# An antibody Fv against the helices of GrpE

The surface this binder covers is a helical stretch of the nucleotide exchange factor GrpE from Nitrososphaeria. It mixes glutamates, lysines and polar amides with exposed methionine and leucine side chains.

Target sequence: MTYEDLIHDSITFFENAQKRTMEKIEQTERESTKLQLNKELEAFEHLKGYWNQEKLRLELNKKYSSS

Starting heavy and light variable domains: VH: QVQLQESGPGLVKPSQTLSLTCSFSGFSFSKSLSRLGWIRQPSGKGLEWLAHINMAGLPRYNPSLKSRLTISKDTSKNQVSLKITSVTAADTAVYFCARLDLSGYKYDDWGQGTLVTVSS VL: DIQMTQSTSSLSASVGDRVTITCRASQDIGFRLSWYQQKPGKAVKLLIYYAVKLQSGVPSRFSGSGSGTDYTLTISSLQQEDFATYFCLQVQDYQFTFGQGTKLEIK

Predicted complex (target, then binder):
Amino acid sequence: MTYEDLIHDSITFFENAQKRTMEKIEQTERESTKLQLNKELEAFEHLKGYWNQEKLRLELNKKYSSS
Amino acid sequence: QVQLQESGPGLVKPSQTLSLTCSFSGFSFSKSLSRLGWIRQPSGKGLEWLAHINMAGLPRYNPSLKSRLTISKDTSKNQVSLKITSVTAADTAVYFCARLDLSGYKYDDWGQGTLVTVSS
Amino acid sequence: DIQMTQSTSSLSASVGDRVTITCRASQDIGFRLSWYQQKPGKAVKLLIYYAVKLQSGVPSRFSGSGSGTDYTLTISSLQQEDFATYFCLQVQDYQFTFGQGTKLEIK
Repeated sequence: MTYEDLIHDSITFFENAQKRTMEKIEQTERESTKLQLNKELEAFEHLKGYWNQEKLRLELNKKYSSS
Repeated sequence: QVQLQESGPGLVKPSQTLSLTCSFSGFSFSKSLSRLGWIRQPSGKGLEWLAHINMAGLPRYNPSLKSRLTISKDTSKNQVSLKITSVTAADTAVYFCARLDLSGYKYDDWGQGTLVTVSS
Repeated sequence: DIQMTQSTSSLSASVGDRVTITCRASQDIGFRLSWYQQKPGKAVKLLIYYAVKLQSGVPSRFSGSGSGTDYTLTISSLQQEDFATYFCLQVQDYQFTFGQGTKLEIK
């Protein structure tokens, strides 16, 4: 597994987790459960943001290495 | 295309509640991770973030103003609203609605802003 | 809390000049920075996101650079329509910190 593979798999994992959480929010009527699911959704979004930053760092490293 | 339109009272008297509405179109709020939020700019000053809300209704507020702010959504009308209680002259500003992409750390789209003046 | 400093509040330049505007963060913000253009009476426009990526529809004369705490917006050949105020925004853990803005005046 390359670091590029790890970045890709991590982003995909959190994207899928967000999709599932959004579906649960859609199916839920209790407000306290919706609030908890929304906190989980935010956590996944934050973690995906971390891996998007790593993706960018890798892209910039390749650009500078090939120049 | 994404459109955001602010609507506000123009003039508000001190101690009253300021109510703002953002009407949006051109994207699916229910199928996106976008947030809609409010940013203000007093004349000749910098921008100040006020609040945002996601599609499921989770609000976030600027901590220094949180006691005076209420953000809400009405998805059936494609609207997000902000209330600011107990206004003073310091609340005189242009108020912007903007679409936040939190994982991209950016505001993709902004409305043109609406001026609100707090004056006796 | 993260602070953003735009040390230059006003900058004068001529059409055709290369202009740079800098934002400095109080700690490493890991490319969580975006650049905006503000003109009186107009909607604010996103120019650069992830510190270095050009937003769709923005002229290629705009570019972003930097990492860690120091970030720069560059206009490679200034045009008449580039008269505006430019500011950066940092977003981390729901801290929204705007730079104070740099007014670009064209001679």

Binder residues are marked heavy or light, and numbering runs sequentially along each chain rather than by an antibody scheme. Every structure and effect on binding here is computed, and none is measured. Each candidate is built on and compared with the incumbent, the best design so far.

At the modelled start, heavy Arg35 and Arg60 pair with target glutamates, while light Phe31, Tyr50 and Val52 gather around target Leu56.

## Heavy p.Ala56Val/p.Tyr105Ser, light p.Gly30Arg

Introducing heavy p.Ala56Val/p.Tyr105Ser with light p.Gly30Arg is predicted to lower binding. In the incumbent, heavy Ala56 rests against target Asn38, heavy Tyr105 covers target Gly49, and light Gly30 grazes target Gln53 and Arg57. The candidate cannot be placed reliably, so its contacts are unknown. Losing the ring or bringing two arginines together might contribute. The starting design stays.

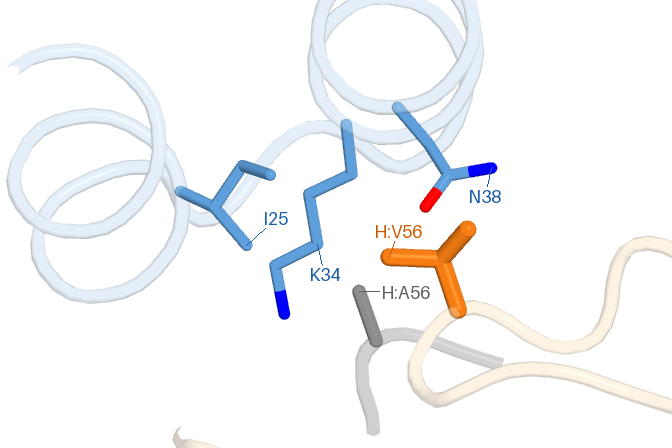
Heavy p.Ala56Val near target Ile25, Lys34 and Asn38, with the old side chain gray, the new one orange and target residues blue. Only one of the repeated predictions is pictured each time, with dashes for its possible hydrogen bonds; the discussion ignores those that don't recur across predictions.

## Heavy p.Ser30Asp/p.Leu58Asp/p.Leu102Arg, light p.Val52Thr

Once heavy p.Ser30Asp/p.Leu58Asp/p.Leu102Arg and light p.Val52Thr are made, the modelled interaction is undermined. Heavy Leu58 lay against target Asn38 and Glu42, heavy Leu102 against target Glu45, and light Val52 against target Leu56. All three become polar or charged, and no dependable pose emerges. An aspartate beside target Glu42 could be repelled. Nothing is kept.

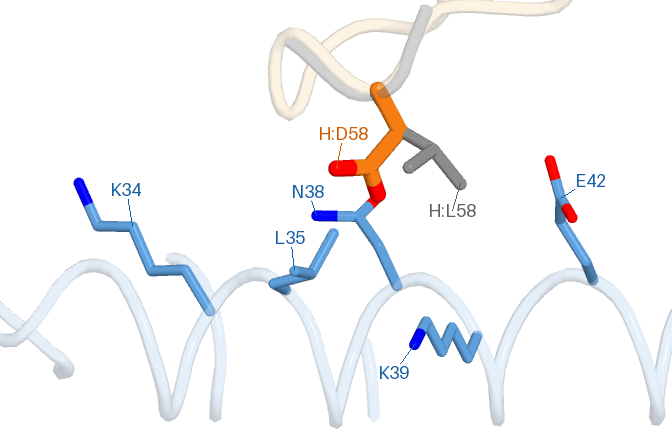
Heavy p.Leu58Asp, laid onto the incumbent's pose, near target Leu35, Asn38 and Glu42.

## Heavy p.Ala56Phe/p.Tyr105Trp, light p.Arg32Tyr

I'd call heavy p.Ala56Phe/p.Tyr105Trp with light p.Arg32Tyr a predicted winner for binding. In CDR-H2, heavy Phe56 reaches beyond target Asn38 to Met22, Ile25 and Leu41, a hydrophobic patch that suits a ring. Heavy Trp105 finds no stable contact. Light Tyr32 still leans on target Gln53 without the arginine's hydrogen bond, while the light Phe31 backbone gains one there. Heavy Asp101 also loses its unfavorable proximity to target Glu45. Credit cannot be divided, and all three substitutions enter the incumbent.

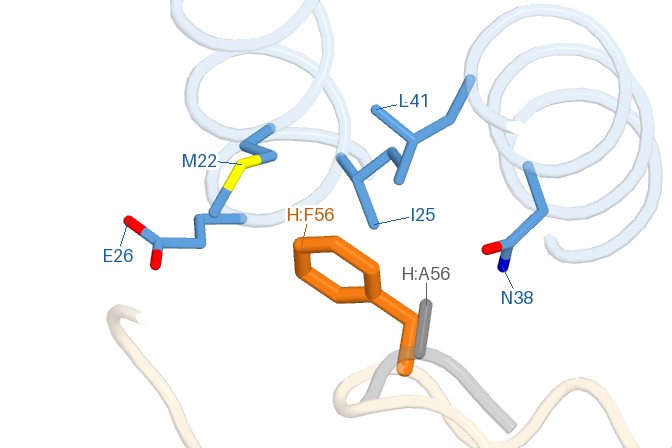
Heavy p.Ala56Phe among target Met22, Ile25, Asn38 and Leu41.

## Heavy p.Asn54Tyr, light p.Phe31Asn/p.Tyr50Trp

Heavy p.Asn54Tyr with light p.Phe31Asn/p.Tyr50Trp greatly weakens predicted affinity. Heavy Asn54 hydrogen-bonded to target Asn38, light Tyr50 touched target Asn52, and light Phe31 spread over target Gln53, Leu56, Arg57 and Leu60. The candidate's placement is uncertain, but a small amide would plausibly cover those leucines poorly. The incumbent stands.

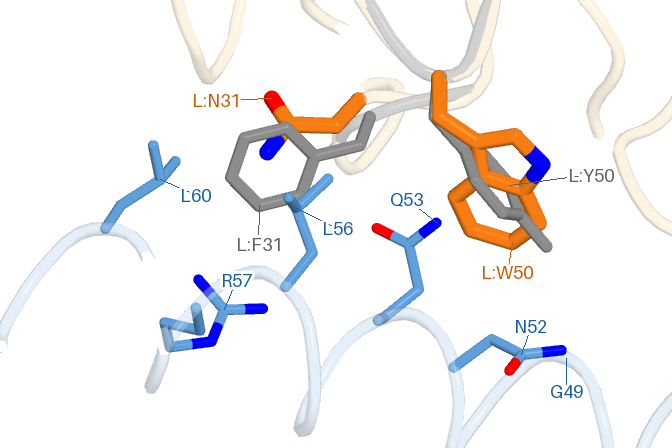
Light p.Phe31Asn/p.Tyr50Trp, laid onto the incumbent's pose, near target Asn52, Gln53, Leu56 and Leu60.

## Heavy p.Asn54Arg/p.Phe56Gly/p.Leu102Thr/p.Ser103Asn

Set against the incumbent, the heavy p.Asn54Arg/p.Phe56Gly/p.Leu102Thr/p.Ser103Asn candidate is predicted to bind far tighter. Heavy Arg54 keeps the hydrogen bond to target Asn38 and adds contact with target Leu41. Heavy Gly56 gives up the ring's packing but bonds to target Asn38 through its backbone. In CDR-H3, heavy Thr102 loses the leucine's contact with target Glu45, and heavy Asn103 just reaches target Lys48.

Elsewhere, heavy Trp105 settles against target Asn52, and the backbone bond to target Gln53 passes from light Phe31 to light Gly30. Removing bulk may let the loops seat better. All four substitutions carry forward.

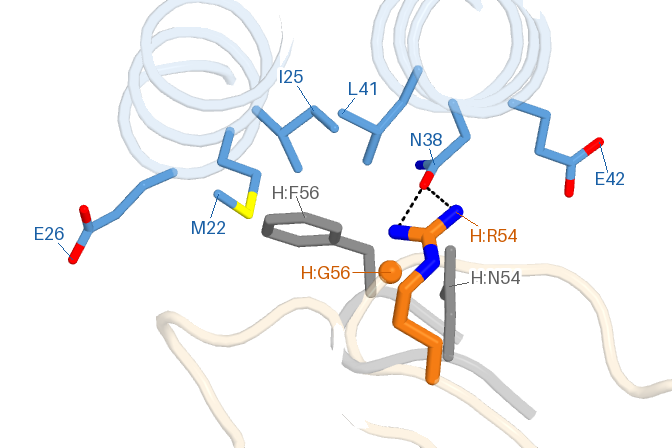
Heavy p.Asn54Arg/p.Phe56Gly near target Met22, Ile25, Asn38 and Leu41.

## Heavy p.Met55Ser, light p.Tyr32Phe/p.Tyr50Phe

With heavy p.Met55Ser and light p.Tyr32Phe/p.Tyr50Phe, predicted affinity rises. Light Phe32 sits against target Gly49 and Gln53, which the tyrosine only brushed; glycine leaves room for a ring to approach a helix. Light Phe50 gives up hydrogen bonds to the target backbone but covers target Asn52, Gln53 and Leu56. Heavy Ser55 is peripheral, while heavy Arg54 trades its bond to target Asn38 for a salt bridge with Glu45. Closer packing and charge pairing may both help. This becomes the incumbent.

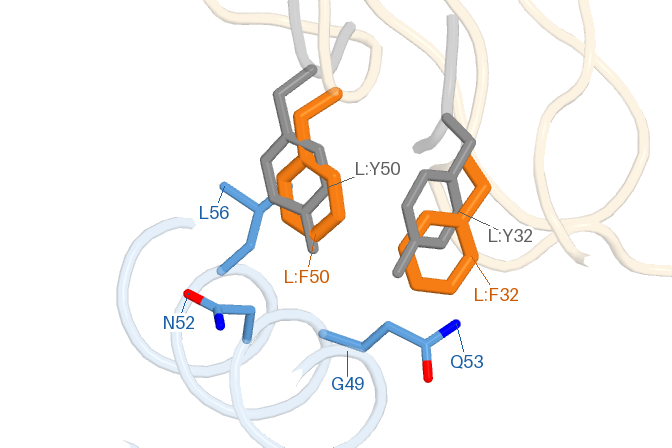
Light p.Tyr32Phe/p.Tyr50Phe beside target Gly49, Asn52, Gln53 and Leu56.

## Heavy p.Arg35Phe/p.Gly56Lys, light p.Ile29Ser

Introducing heavy p.Arg35Phe/p.Gly56Lys with light p.Ile29Ser is expected to lower binding. Heavy Phe35 loses the arginine's salt bridge to target Glu45, and light Ser29 loses a faint touch on target Gln53. Heavy Lys56 replaces a backbone bond to target Asn38 with a salt bridge to Glu23 and contact with Met22 and Glu26. The binder shifts, so the new charge pair may come at the cost of overall fit. The incumbent remains.

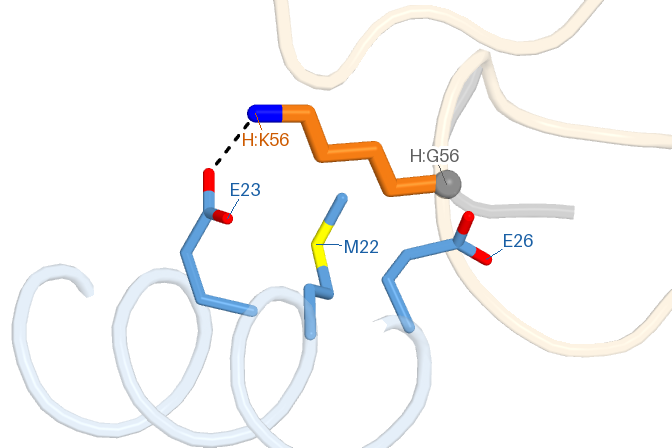
Heavy p.Gly56Lys near target Met22, Glu23 and Glu26, with the old binder laid onto the new pose.

## Heavy p.Lys31Tyr/p.Arg60Lys, light p.Tyr94Leu

Once heavy p.Lys31Tyr/p.Arg60Lys and light p.Tyr94Leu are made, the predicted interaction is about as strong as the incumbent's. Heavy Tyr31 engages target Glu23 and Glu26 where lysine made only glancing contact. Heavy Lys60 preserves the salt bridge to target Glu42, but light Leu94 loses the tyrosine's packing and hydrogen bond there. Gains and losses may cancel, and nothing is adopted.

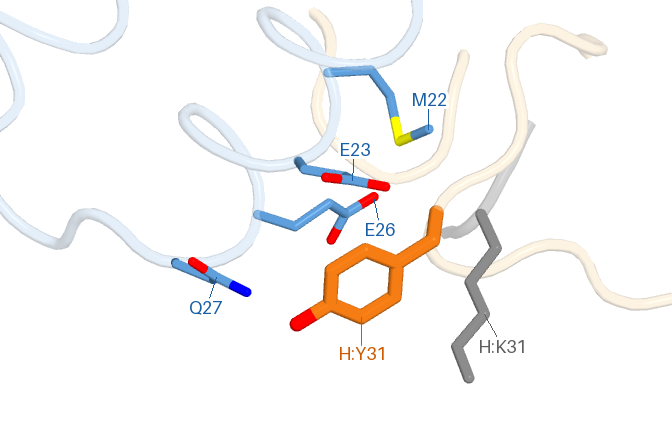
Heavy p.Lys31Tyr near target Met22, Glu23 and Glu26.

## Heavy p.Leu33Pro/p.Arg54Asn, light p.Ile29Lys/p.Phe50Thr

I'd call heavy p.Leu33Pro/p.Arg54Asn with light p.Ile29Lys/p.Phe50Thr a big predicted loser for binding. Heavy Pro33 keeps target Gln18 and Met22 but loses Leu41. Heavy Asn54 bonds to target Asn38, forfeiting the salt bridge to Glu45. Light Thr50 retains only target Leu56, light Lys29 makes no lasting contact, and light Gly30 loses its bond to target Gln53. Shorter side chains seem to thin both ends of the interface. The incumbent holds.

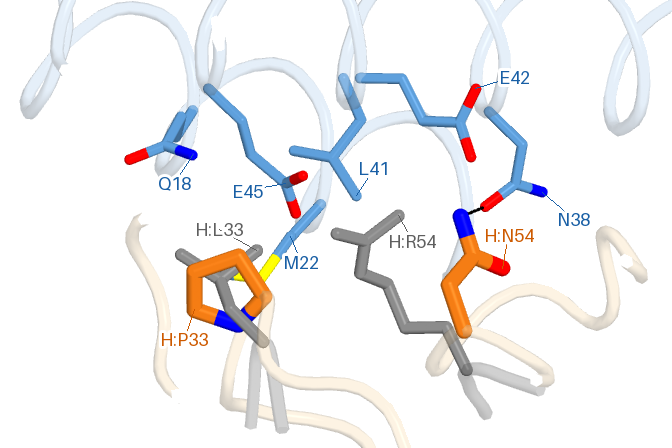
Heavy p.Leu33Pro/p.Arg54Asn near target Gln18, Met22, Asn38, Leu41 and Glu45.

## Heavy p.Ser34Val/p.Arg35Ala, light p.Asp93Ser

Heavy p.Ser34Val/p.Arg35Ala with light p.Asp93Ser improves predicted affinity. None of the new side chains holds a target contact; heavy Arg35's salt bridge to target Glu45 disappears, as does light Asp93's slight touch on target His46. Instead, heavy Leu33 leaves target Leu41 and gains Glu15 and Lys19, heavy Arg54 moves from target Leu41 to Met22, and heavy Gly56 releases target Asn38. The benefit is probably indirect, and these contacts do not fully explain it. All three substitutions join the incumbent.

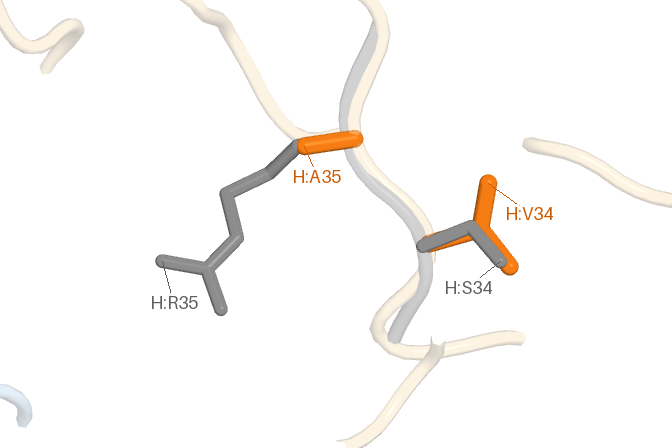
Heavy p.Ser34Val/p.Arg35Ala, with the old binder laid onto the new pose and no target residue close enough to draw.

## Heavy p.Arg54His/p.Ser55Tyr/p.Trp105His, light p.Phe50Tyr

Compared with the incumbent, the candidate carrying heavy p.Arg54His/p.Ser55Tyr/p.Trp105His and light p.Phe50Tyr is predicted to bind far more weakly. Heavy His54 keeps target Met22 but loses the salt bridge to Glu45, and heavy Tyr55 stays marginal. Heavy His105 and light Tyr50 only skim target Asn52, which their predecessors covered. Light Tyr50 served in earlier incumbents, so its hydroxyl alone is a doubtful explanation. The set is dropped.

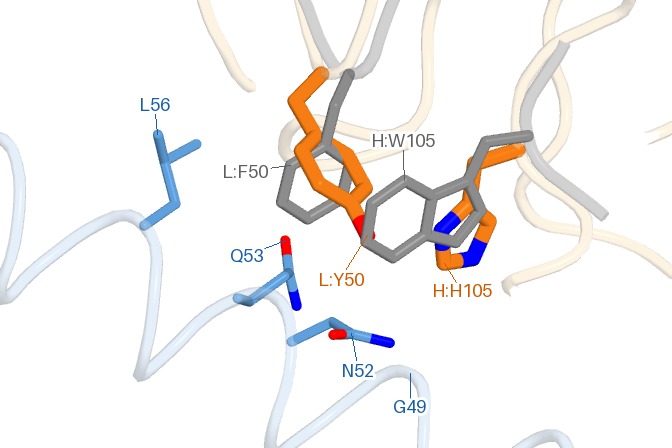
Light p.Phe50Tyr and heavy p.Trp105His near target Gly49, Asn52, Gln53 and Leu56.

## Heavy p.Asn103Glu/p.Trp105Asn, light p.Phe50Ser

With heavy p.Asn103Glu/p.Trp105Asn and light p.Phe50Ser, predicted affinity falls. Heavy Glu103 exchanges a hydrogen bond to target Lys48 for one to Asn52, but approaches the like charge of target Glu15. Heavy Asn105 loses target Asn52, and light Ser50 scarcely reaches target Leu56. Small polar groups apparently replace these rings poorly. The incumbent is unchanged.

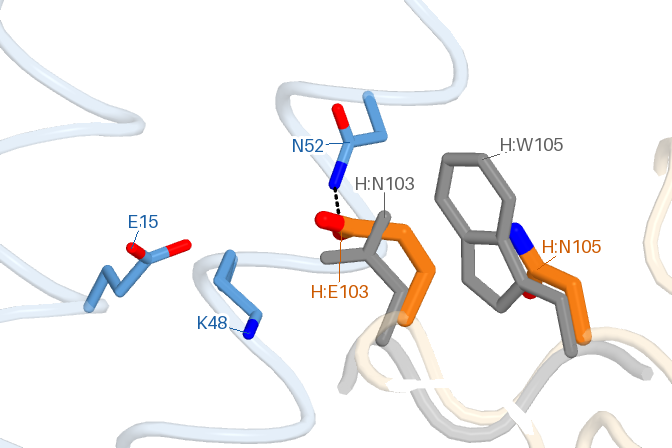
Heavy p.Asn103Glu/p.Trp105Asn near target Glu15, Lys48 and Asn52.

## Heavy p.Ser55Phe/p.Thr102Tyr/p.Asn103Lys, light p.Phe50Leu

Introducing heavy p.Ser55Phe/p.Thr102Tyr/p.Asn103Lys with light p.Phe50Leu is predicted to lower binding sharply. The binder adopts a different pose. Heavy positions 102 and 103 lose their hydrogen bonds to target Lys48 and merely graze Leu56. Light Leu50 lands on target Leu60, and heavy Phe55 finds no partner. Lysine facing target Lys48 could disfavor the earlier arrangement. None of these is retained.

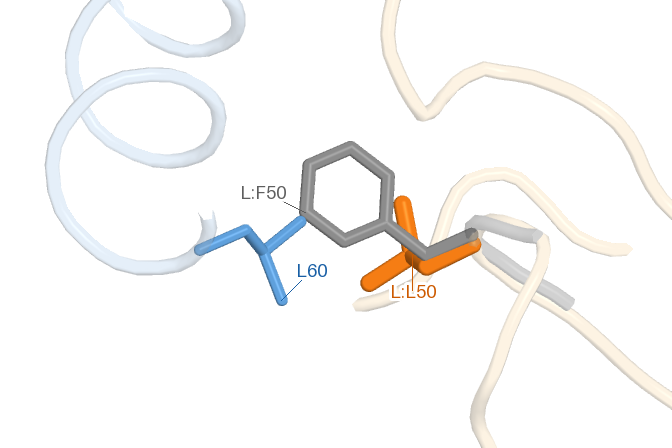
Light p.Phe50Leu beside target Leu60, with the old binder laid onto the new pose.

## Heavy p.Gly56Val/p.Arg60Asn/p.Asn103Val/p.Trp105Tyr

Once heavy p.Gly56Val/p.Arg60Asn/p.Asn103Val/p.Trp105Tyr is made, the modelled interaction is badly undermined, with no trustworthy pose. In the incumbent, heavy Arg60 pairs with target Glu45, heavy Asn103 bonds to target Lys48, and heavy Trp105 covers target Asn52. Asparagine lacks the charge for the first role and valine the polar group for the second, which may explain the loss. The incumbent stays.

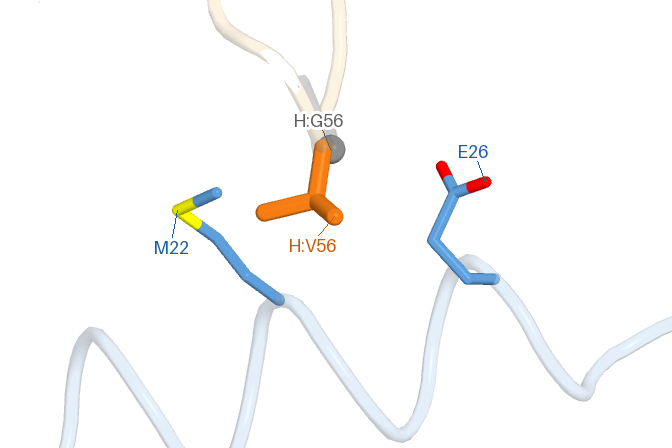
Heavy p.Gly56Val, laid onto the incumbent's pose, near target Met22 and Glu26.

## Heavy p.Ser32Asn, light p.Gly30Gln/p.Tyr94Val

I'd expect heavy p.Ser32Asn with light p.Gly30Gln/p.Tyr94Val to lose by a wide margin on binding. Heavy Ser32 and light Tyr94 only brush target Met22 and Glu42, respectively, whereas light Gly30 makes a backbone hydrogen bond to target Gln53. A side chain there might disturb the loop, though the candidate is too uncertainly placed to tell. It is set aside.

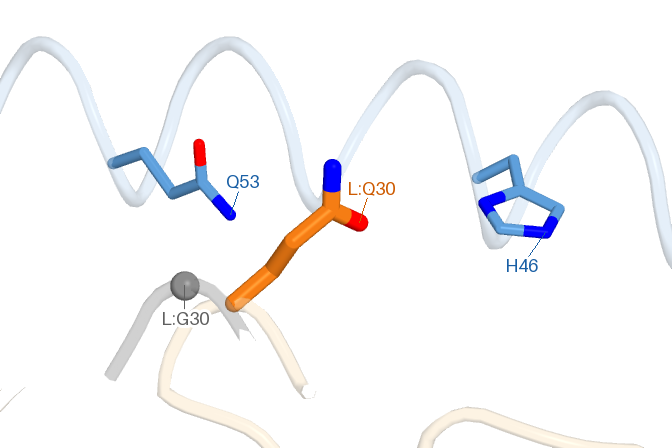
Light p.Gly30Gln near target His46 and Gln53.

## Heavy p.Leu33Asn/p.Arg54His/p.Gly56Phe

Heavy p.Leu33Asn/p.Arg54His/p.Gly56Phe greatly weakens predicted affinity and leaves the pose unresolved. Heavy Leu33 nestled among target Glu15, Gln18, Lys19 and Met22, a carbon-rich surface that probably suits asparagine less well. Histidine is also a poor stand-in for heavy Arg54's charge. Heavy Phe56 belonged to an earlier winner, so its effect may depend on its neighbors. The incumbent is kept.

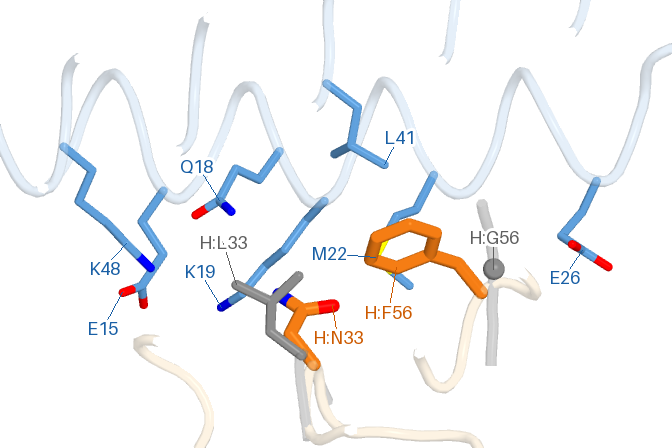
Heavy p.Leu33Asn/p.Gly56Phe, laid onto the incumbent's pose, near target Glu15, Gln18, Lys19, Met22 and Glu26.

## Heavy p.Ser32Ile/p.Trp105Phe, light p.Gly30Ser

Against the incumbent, heavy p.Ser32Ile/p.Trp105Phe with light p.Gly30Ser is predicted to bind much more weakly. The substitutions enlarge a marginal residue near target Met22, shrink the ring on target Asn52, and replace the glycine bonded to target Gln53. Without a credible pose, the cause stays open, and nothing carries forward.

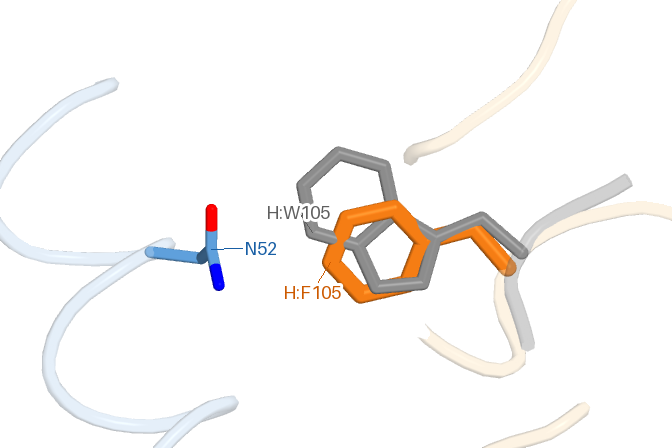
Heavy p.Trp105Phe beside target Asn52.

## The resulting design

The best design carries heavy p.Ser34Val/p.Arg35Ala/p.Asn54Arg/p.Met55Ser/p.Ala56Gly/p.Leu102Thr/p.Ser103Asn/p.Tyr105Trp and light p.Arg32Phe/p.Tyr50Phe/p.Asp93Ser. Its interface is confidently modelled, and its predicted binding is far better than the start's.

Final sequences: VH: QVQLQESGPGLVKPSQTLSLTCSFSGFSFSKSLVALGWIRQPSGKGLEWLAHIRSGGLPRYNPSLKSRLTISKDTSKNQVSLKITSVTAADTAVYFCARLDTNGWKYDDWGQGTLVTVSS VL: DIQMTQSTSSLSASVGDRVTITCRASQDIGFFLSWYQQKPGKAVKLLIYFAVKLQSGVPSRFSGSGSGTDYTLTISSLQQEDFATYFCLQVQSYQFTFGQGTKLEIK

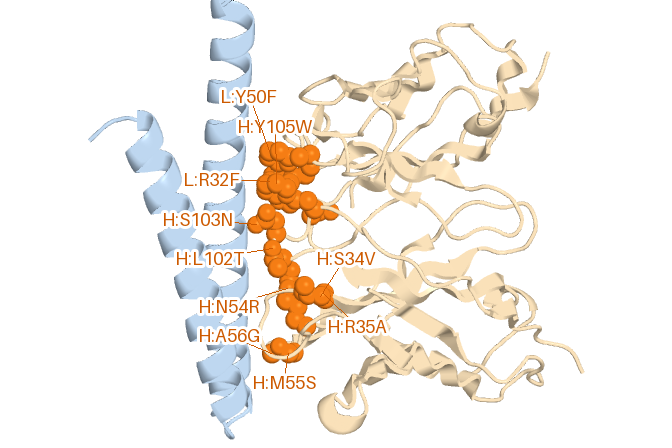
The whole final complex, with the target pale blue, the binder pale orange and side chains that differ from the start as orange spheres.

## What this target wants from a binder

The predictions favor nonpolar packing at both ends of the site. Heavy Leu33 covers the patch from target Glu15 to Met22, while light Phe31, Phe32 and Phe50 and heavy Trp105 lay rings along target Gly49, Asn52, Gln53 and Leu56, assisted by light Val52.

They also favor well-placed positive charges: heavy Arg54 and Arg60 at target Glu45, heavy framework Lys73 at target Glu26, and light Lys53 at target Glu59. The salt bridge from heavy Arg35 appears dispensable. Hydrogen bonds complete the fit, from heavy Asn103 and the heavy Thr102 backbone to target Lys48, from the heavy Leu58 backbone to target Asn38, and from the light Gly30 backbone to target Gln53.

The predictions argue against shrinking those rings, replacing heavy Leu33 or Arg54, adding a side chain at light Gly30, or bringing like charges together. Glycine also looks the safer choice at heavy position 56 in the final loop. Because substitutions always come in groups, each preference remains an inference.